# Nanobody substitutions against an AraC family transcriptional regulator

The target is an AraC family transcriptional regulator from Bacillaceae, and the binder is a nanobody, with residues numbered sequentially along each chain.

Target sequence: MKLLIQEAANKSLPALKLVGFRVLCRSGEEYVEEIPKAVDQLFVQKSEIPHVVTSNGYYGVFMVDACHPDVDGYWVCMEVGEFGELPEGMEELTIPEQTYATITYQGPHTYIMKAYRELHDWISKKGCERLLNTWHLEKYSAFPSSDKHLDVELYDTIRRGVIDGK

Starting nanobody: QVQLVESGGGLVQAGGSLRLSCAASRSVLSEYSIGWYRQAPGKQRELVADITTGSYALYADSVKGRFTIARDNAKNTAYLQMNSLKPEDTAVYYCNALRRIRNTRDLWGQGTQVTVSS

The two are predicted to dock like this:
């Protein structure tokens, strides 16, 4: 099985309204076990979410260096156009309008960190700064299949290292 | 909080070998993907080897078959074995660590000089 990492780019997104599950674990090993379960449960319950924007994929969302327990964890969510009645066990999350460095990864789950390395190297080369205590995204184009193949766009929130004319 | 310290650099004749070590200040390195980067004078920093938390290794084409990355989670240390060294391998070598789950800022060591004489 081969992997494919596309060129990184800048992208600005408007604010996102998300509905789904917050996964909060004690260790990275627990997250490895629990995140797929939450994604499976999201798939089962996604038809209960009003106003879903697209239903073929989902978002993974987290805050880098989360400094407050209320924002800690890994969130698995559907995007909605507006909030409505929440399905049992789900929460709302609003992501502000932000600018991202993005990269697309297609390949085995075992090498996703290669895409993150390439994205972080690109951010550094462009003179940008990867932000802390802000929301970062993983946009999955499909719910998982048995082959453990990922098709994901990674979104690291950045402050551009732009020298203005001032 | 977690600090990375490289060691094992130095001067070596072409064709020789060196082993670099990267030790973490806390026993958490098992949660990180570990990379070795190098930077020669006047050049951009480049990744030469990477090892995931699951011990899957990747190498730059320029070092394949000559360099081997390894991790010893019990000793909280990663290694870069460099064999068949060439003058073009001369650079400052940096250890780097990052993780996706329980995400934090990337970690960088201070670097260790490797000089390969012809």
């Amino acid at each position: 099985m081969k992997l494919l990492i596309q060129e990184a780019a800048n992208k600005s997104l408007p604010a996102l309204k998300l509905v789904g599950f917050r996964v909060l674990c004690r260790s990275g090993e627990e997250y490895v076990e629990e995140i797929p379960k939450a994604v499976d449960q999201l798939f089962v319950q996604k038809s209960e979410i009003p106003h879903v924007v697209t239903s073929n994929g989902y978002y993974g969302v987290f805050m880098v260096d989360a400094c407050h327990p209320d924002v800690d964890g890994y969130w698995v969510c559907m995007e909605v156009g507006e909030f409505g009645e929440l399905p049992e066990g789900m929460e709302e999350l609003t992501i502000p309008e932000q600018t991202y460095a993005t990269i697309t990864y297609q390949g085995p789950h075992t090498y996703i960190m290669k895409a993150y390395r390439e994205l972080h190297d690109w951010i550094s080369k462009k003179g940008c700064e990867r932000l802390l205590n802000t929301w970062h995204l993983e946009k999955y184009s499909a719910f998982p299949s048995s082959d453990k193949h990922l098709d994901v766009e990674l979104y690291d929130t950045i402050r551009r290292g732009v020298i203005d004319g001032k | 909080q977690v600090q990375l310290v490289e060691s094992g650099g130095g001067l070596v004749q072409a064709g020789g070998s060196l082993r670099l070590s990267c030790a973490a200040s806390r026993s958490v390195l098992s949660e990180y993907s570990i990379g070795w980067y190098r930077q020669a004078p006047g050049k951009q920093r480049e990744l030469v080897a990477d090892i995931t938390t699951g011990s899957y290794a990747l190498y730059a084409d320029s070092v394949k078959g000559r360099f081997t990355i390894a991790r010893d989670n019990a000793k909280n240390t990663a290694y870069l074995q460099m064999n068949s060294l060439k003058p073009e391998d001369t650079a400052v070598y940096y250890c780097n660590a990052l993780r996706r789950i329980r995400n934090t800022r990337d970690l960088w060591g201070q670097g260790t000089q490797v000089t390969v004489s012809s």

Structures and outcomes here are both computed: a structure prediction model supplies the expected effects, and real binding may differ.

1. Where Y56F/R102F/R105T is made, this binder's predicted affinity drops sharply, so the starting design remains the parent. Position 56 is in the second binding loop (CDR2), the other two in the third (CDR3). Phe56 still packs against the target's Thr110 and Tyr111. Phe102 trades Ser27 for Phe62 while keeping Tyr31. Arg105 had a salt bridge with the target's Asp65, and Thr105 makes only slight contact with Arg130 and Leu132. Losing that charge pair is a likely cost, since threonine is neutral.

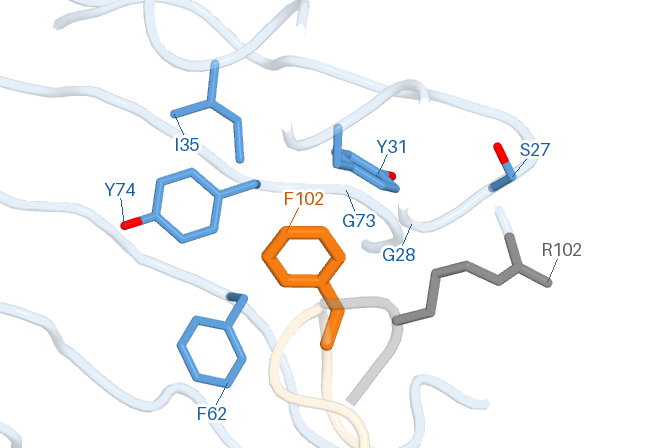
R102F in close-up, with the old side chain in gray, the new one in orange and target residues including Tyr31 and Phe62 in blue. The close-ups each come from a single predicted structure, whose polar contacts are dashed; a bond that most other predictions lack is treated as absent in the text.

2. Scoring T104M/R105N suggests better binding to the target, and this mutant becomes the parent. Both positions are in CDR3. Thr104 packed on the target's Asp65; Met104 reaches Phe62, Val64 and Tyr116 instead, and its backbone keeps a hydrogen bond to Arg130. Asn105 gives up the salt bridge with Asp65 but hydrogen-bonds to Arg130. Methionine's larger, nonpolar side chain probably suits this greasy patch better than threonine, though the two substitutions are not separated.

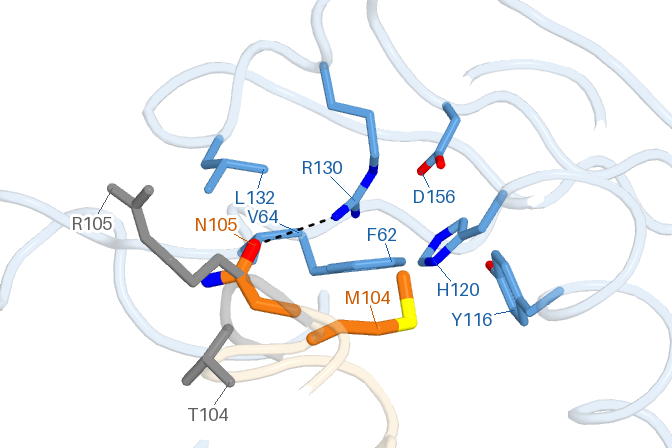
T104M and R105N in close-up, with target residues including Phe62, Val64, Tyr116 and Arg130.

3. The predicted effect of N103R/M104T on binding, judged against the parent, is a large reduction, and the parent stands. In CDR3, Asn103 pairs backbone to backbone with the target's Val64. Arg103 loses that pairing and forms a salt bridge with Asp65. Thr104 gives up the contacts with Phe62, Val64 and Tyr116, along with the backbone hydrogen bond to Arg130. The new charge pair apparently does not make up for the lost nonpolar contact.

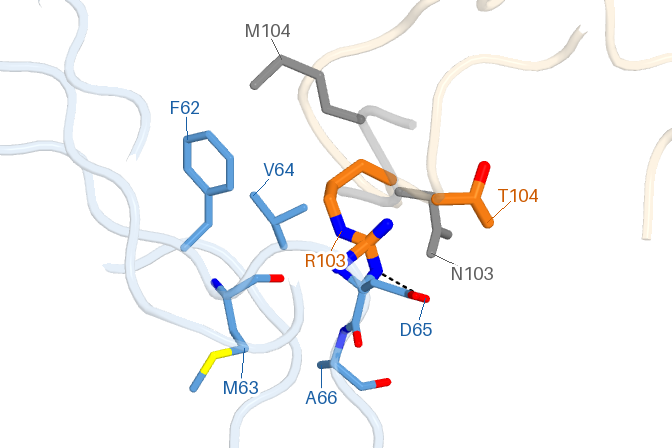
M104T and N103R, with the old binder laid onto the new pose, near the target's Phe62, Val64 and Asp65.

4. Where E31V/D50I/L98F is made, this binder's predicted affinity falls a long way, and the parent is kept. The model finds no reliable placement for the mutant, so only the old contacts can be read. Glu31, in the first loop (CDR1), had no steady partner. Asp50 in CDR2 held a salt bridge with the target's Arg117, and Leu98 in CDR3 packed on Met113, Arg117 and His120. Isoleucine carries no charge to pair with Arg117, which probably hurts.

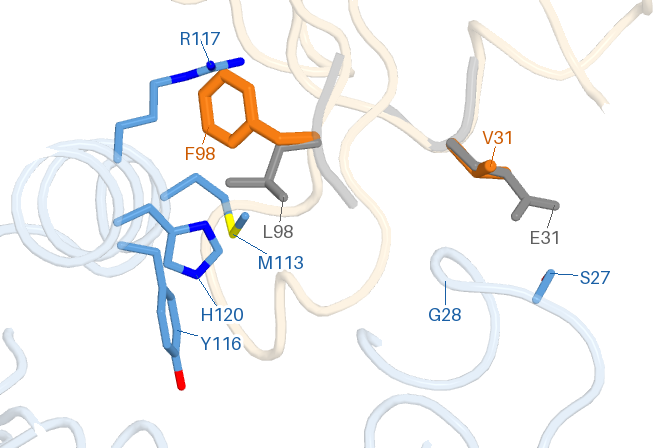
L98F and E31V laid onto the earlier design's pose, with target residues including Met113, Arg117 and His120.

5. Scoring I34Y/R100K suggests much poorer binding to the target, so neither substitution is carried forward. Ile34, in CDR1, made only slight contact with the target's Arg117. Arg100, in CDR3, packed on Ile112 and Met113, formed a salt bridge with Glu138 and hydrogen-bonded to Tyr140. The mutant's pose is too uncertain to show what replaces these. Lysine keeps the positive charge, so loss of charge cannot be the explanation, and the contacts do not supply another.

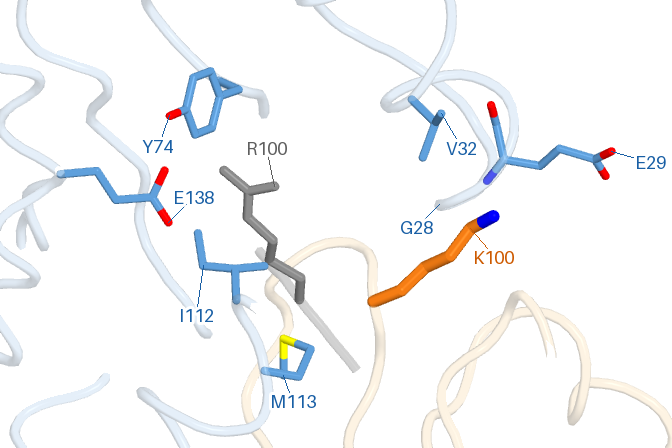
R100K laid onto the earlier design's pose, with target residues including Ile112, Met113 and Glu138.

6. The predicted effect of R100F/I101M/M104A on binding, judged against the parent, is a large reduction, and the parent is unchanged. All three positions are in CDR3. Arg100 had its salt bridge with the target's Glu138, Ile101 packed on Tyr31, Phe62 and Tyr74, and Met104 covered Phe62, Val64 and Tyr116. The mutant has no dependable pose. Phenylalanine cannot replace arginine's charge opposite Glu138, a plausible part of the loss.

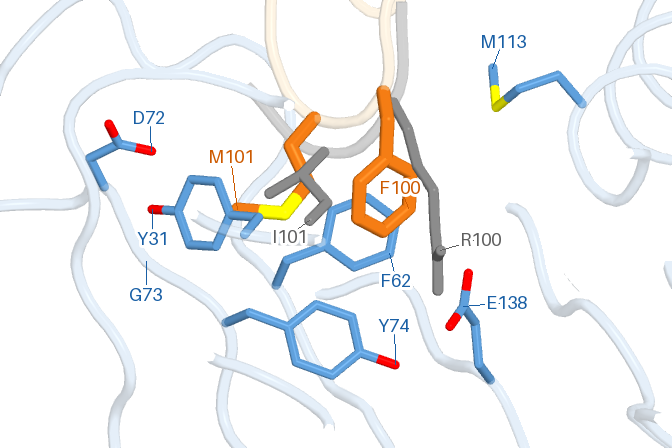
I101M and R100F in close-up, with target residues including Tyr31, Phe62, Tyr74 and Glu138.

7. Where S33Y/Y56P/R102L is made, this binder's predicted affinity declines steeply, leaving the parent in place. Tyr33, in CDR1, still packs on the target's Met113 but loses its side chain's hydrogen bond to Arg117. In CDR2, Pro56 swaps packing on Thr110 and Tyr111 for a backbone hydrogen bond to Tyr111. In CDR3, Arg102 had a salt bridge with Asp72, while Leu102 packs on Ser27 and Tyr31. An uncharged leucine cannot answer Asp72, which may account for some of the drop.

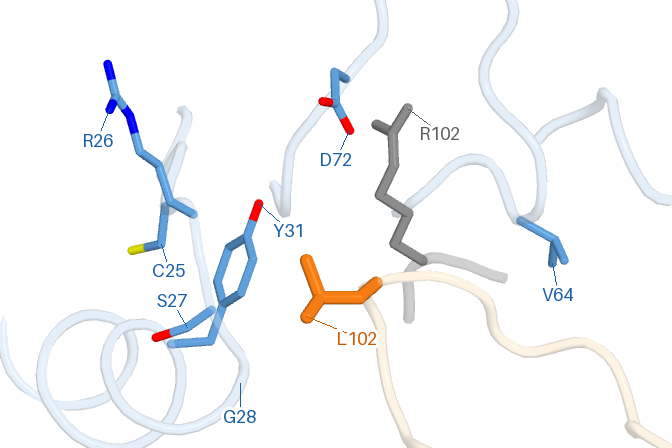
R102L in close-up, with target residues including Ser27, Tyr31 and Asp72.

8. Scoring D50E/Y56F/D106L suggests much poorer binding to the target, and the parent holds. Asp50 had its salt bridge with the target's Arg117, Tyr56 packed on Thr110 and Tyr111, and Asp106, in CDR3, both packed on and hydrogen-bonded to His120. No trustworthy pose shows the new contacts. D50E preserves the negative charge; D106L is the harsher change, because leucine's side chain cannot hydrogen-bond to His120, and that may weigh on the result.

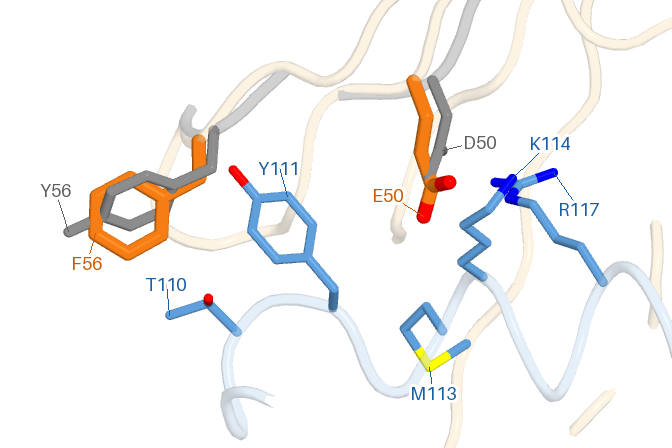
D50E and Y56F in close-up, with target residues including Thr110, Tyr111 and Arg117.

9. The predicted effect of I34Y/R102N/M104D on binding, judged against the parent, is a large reduction, so the parent persists. Tyr34 gains a backbone hydrogen bond to the target's Arg117. Asn102 loses the salt bridge with Asp72 and makes only light contacts. Asp104 keeps the backbone hydrogen bond to Arg130 but leaves the nonpolar patch and sits close to Asp65. Two negative charges brought together there would be expected to repel.

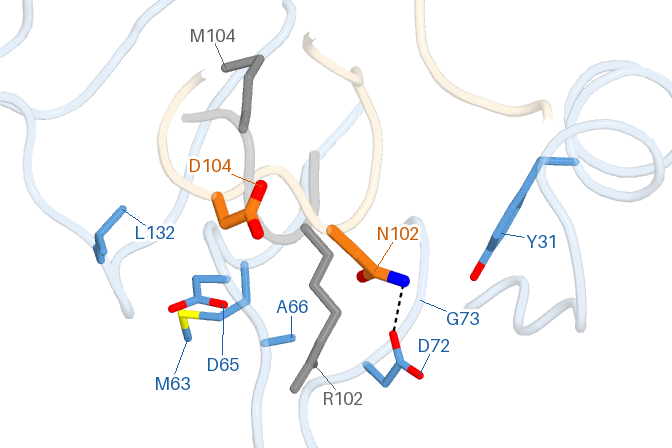
M104D and R102N, with the old binder laid onto the new pose, near target residues including Asp65 and Asp72.

10. Where I34A/L98T/R100S is made, this binder's predicted affinity falls heavily, and the parent is retained. Ile34 made little contact, but Leu98 packed on the target's Met113, Arg117 and His120, and Arg100 paired with Glu138. The mutant's placement is unclear. Serine is small and neutral, so it cannot form arginine's salt bridge, a probable contributor.

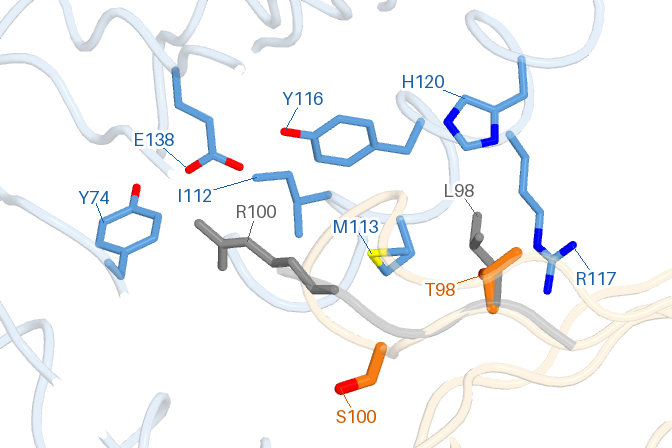
R100S and L98T laid onto the earlier design's pose, with target residues including Met113, Arg117, His120 and Glu138.

11. Scoring A97I/I101V suggests much poorer binding to the target, and the parent stays. Both positions are in CDR3. Ala97 only grazed the target's Arg117, while Ile101 packed on Tyr31, Phe62 and Tyr74. Both replacements are nonpolar, and valine is just slightly smaller than isoleucine. With no confident placement for the mutant, the contacts do not explain so large a drop.

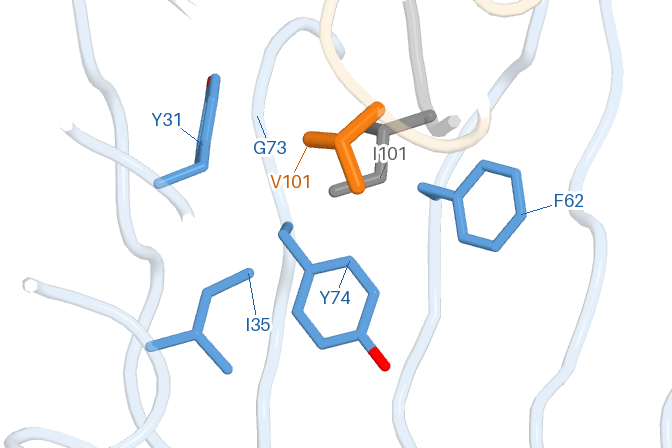
I101V in close-up, with target residues including Tyr31, Phe62 and Tyr74.

12. The predicted effect of T52V/L58W on binding, judged against the parent, is a reduction, clear but not drastic, and the parent remains. Both positions are in CDR2. Thr52 packed on the target's Tyr111, which Val52 touches only lightly. Leu58 packed on Tyr111 and Lys114; Trp58 keeps only Lys114. Tryptophan's bulk may fit poorly beside Tyr111. Asn105 gains packing on Leu132, evidently not enough to compensate.

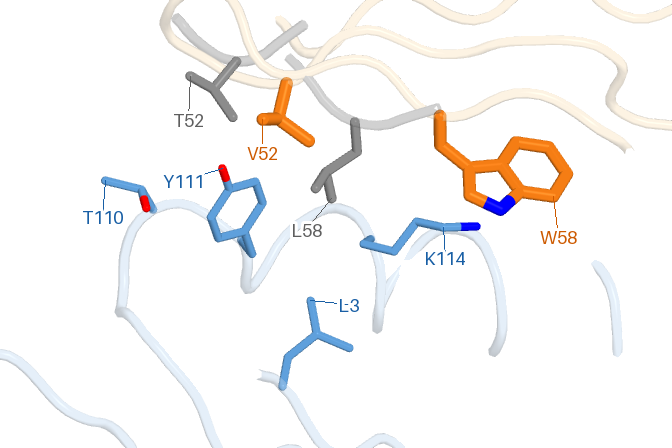
L58W and T52V in close-up, with target residues including Tyr111 and Lys114.

13. Where N103F/D106N is made, this binder's predicted affinity sinks markedly, so the parent is kept. Phe103 loses the backbone pairing with the target's Val64 and finds no steady partner. Asn106 still hydrogen-bonds to His120 but no longer packs on it, while Met104 gains contact there. A large aromatic side chain with nothing to pack against is a plausible liability at 103.

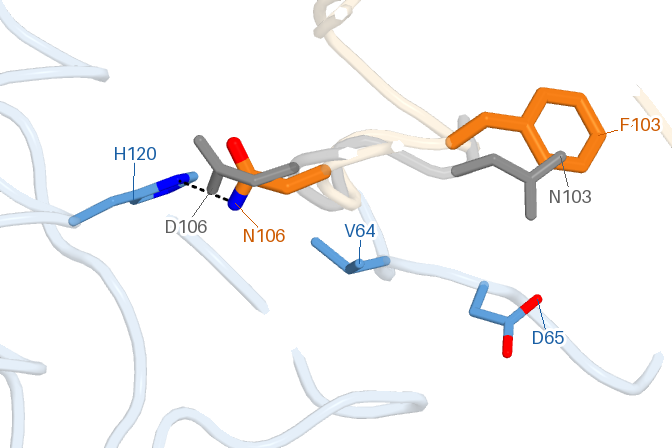
N103F and D106N in close-up, with the target's Val64, Asp65 and His120.

14. Scoring A97S/L98F/D106G suggests much poorer binding to the target, and the parent is unaltered. Ala97 was a minor contact. Leu98 packed on the target's Met113, Arg117 and His120, and Asp106 hydrogen-bonded to His120. The model gives no firm pose for the mutant. Glycine has no side chain with which to reach His120, which probably costs something.

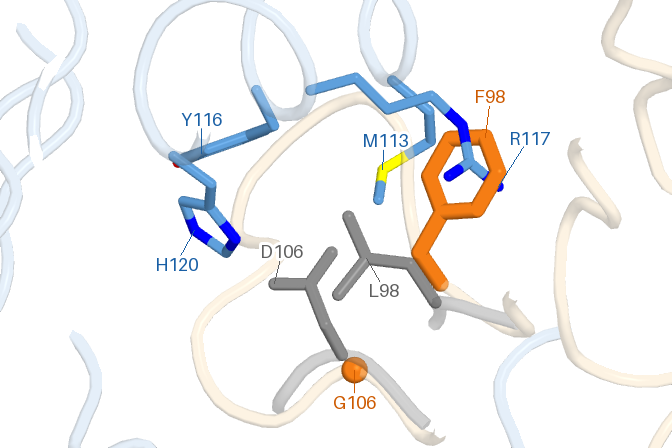
L98F and D106G laid onto the earlier design's pose, with the target's Met113, Tyr116, Arg117 and His120.

15. The predicted effect of D50E/T52N/A57P on binding, judged against the parent, is an improvement, and all three CDR2 substitutions enter the new parent. Glu50 keeps the salt bridge with the target's Arg117 and adds packing on Lys114. Asn52's side chain hydrogen-bonds to the backbone of Thr110, and Pro57's backbone does so to Tyr111. Elsewhere, the binder's Arg45 gains a salt bridge with Asp121. Glutamate's extra length may help it serve both basic residues, but the three effects are not isolated.

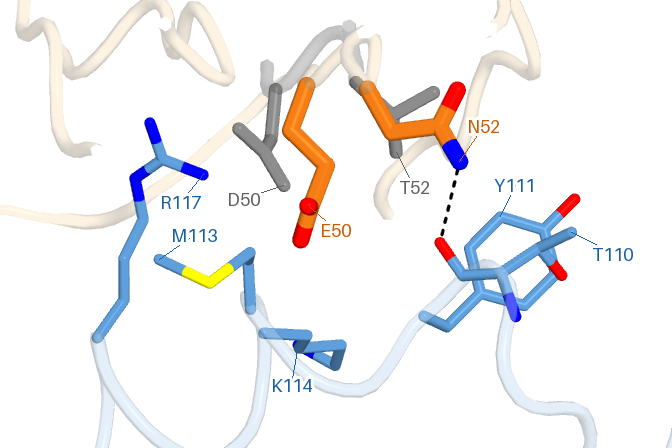
D50E and T52N in close-up, with target residues including Thr110, Lys114 and Arg117.

16. Where G35E/L98Q is made, this binder's predicted affinity plunges, and the parent is not replaced. Gly35, in CDR1, only brushed the target's Arg117, whereas Leu98 packed on Met113, Arg117 and His120. The mutant's pose cannot be relied on. Glutamine puts a polar side chain where a nonpolar one had packed, a likely penalty.

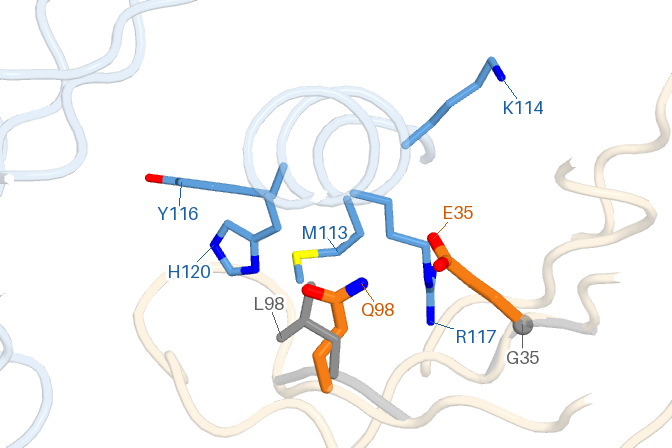
L98Q and G35E laid onto the earlier design's pose, with target residues including Met113, Arg117 and His120.

17. Scoring E50Y/P57I/L58F suggests much poorer binding to the target, so the parent again stands. Glu50 had its salt bridge with the target's Arg117, Pro57 a backbone hydrogen bond to Tyr111, and Leu58 packing on Leu3, Tyr111 and Lys114. No sure placement emerges for the replacements. Tyrosine lacks glutamate's negative charge, which probably weakens the hold on Arg117.

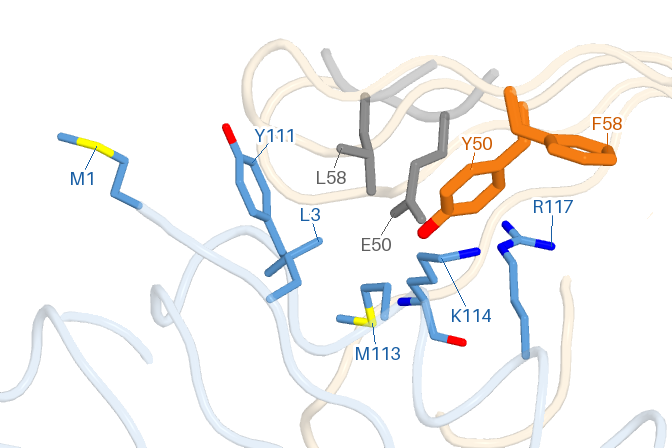
E50Y and L58F in close-up, with target residues including Leu3, Tyr111, Lys114 and Arg117.

The best design overall is the mutant from paragraph 15, which carries T104M/R105N and D50E/T52N/A57P. Its predicted binding is far better than the starting nanobody's.

Best design: QVQLVESGGGLVQAGGSLRLSCAASRSVLSEYSIGWYRQAPGKQRELVAEINTGSYPLYADSVKGRFTIARDNAKNTAYLQMNSLKPEDTAVYYCNALRRIRNMNDLWGQGTQVTVSS

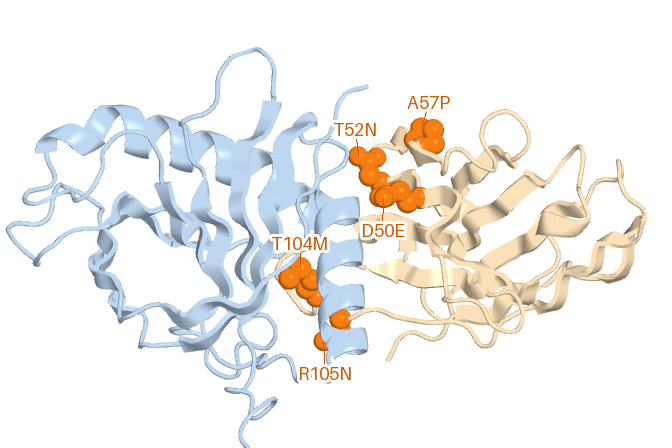
The whole complex, with the target in pale blue, the binder in pale orange and the side chains that differ from the start as orange spheres.

## What this target wants from a binder

The predictions favor a CDR3 that mixes nonpolar and charged side chains. Met104 suits the patch formed by the target's Phe62, Val64 and Tyr116; threonine, alanine and aspartate there all belong to weaker designs. Leu98 and Ile101 are best kept, since even nonpolar replacements came with large losses. Arg100, facing Glu138, tolerated neither lysine nor a neutral residue in the combinations tried. Arg102, Asn103 and Asp106 also look worth keeping, and Asn105 works alongside Met104.

In CDR2, an acidic residue at 50 answers the target's Arg117. Glutamate appears in the best design but also in a poor one, so its benefit depends on company. Asn52 and Pro57 accompany it well, and Leu58 is favored over tryptophan or phenylalanine.

The designs to avoid remove charge opposite Arg117 or Glu138, place negative charge near Asp65, or put polar groups at 98. Because every mutant combined substitutions, these are leads to test one at a time.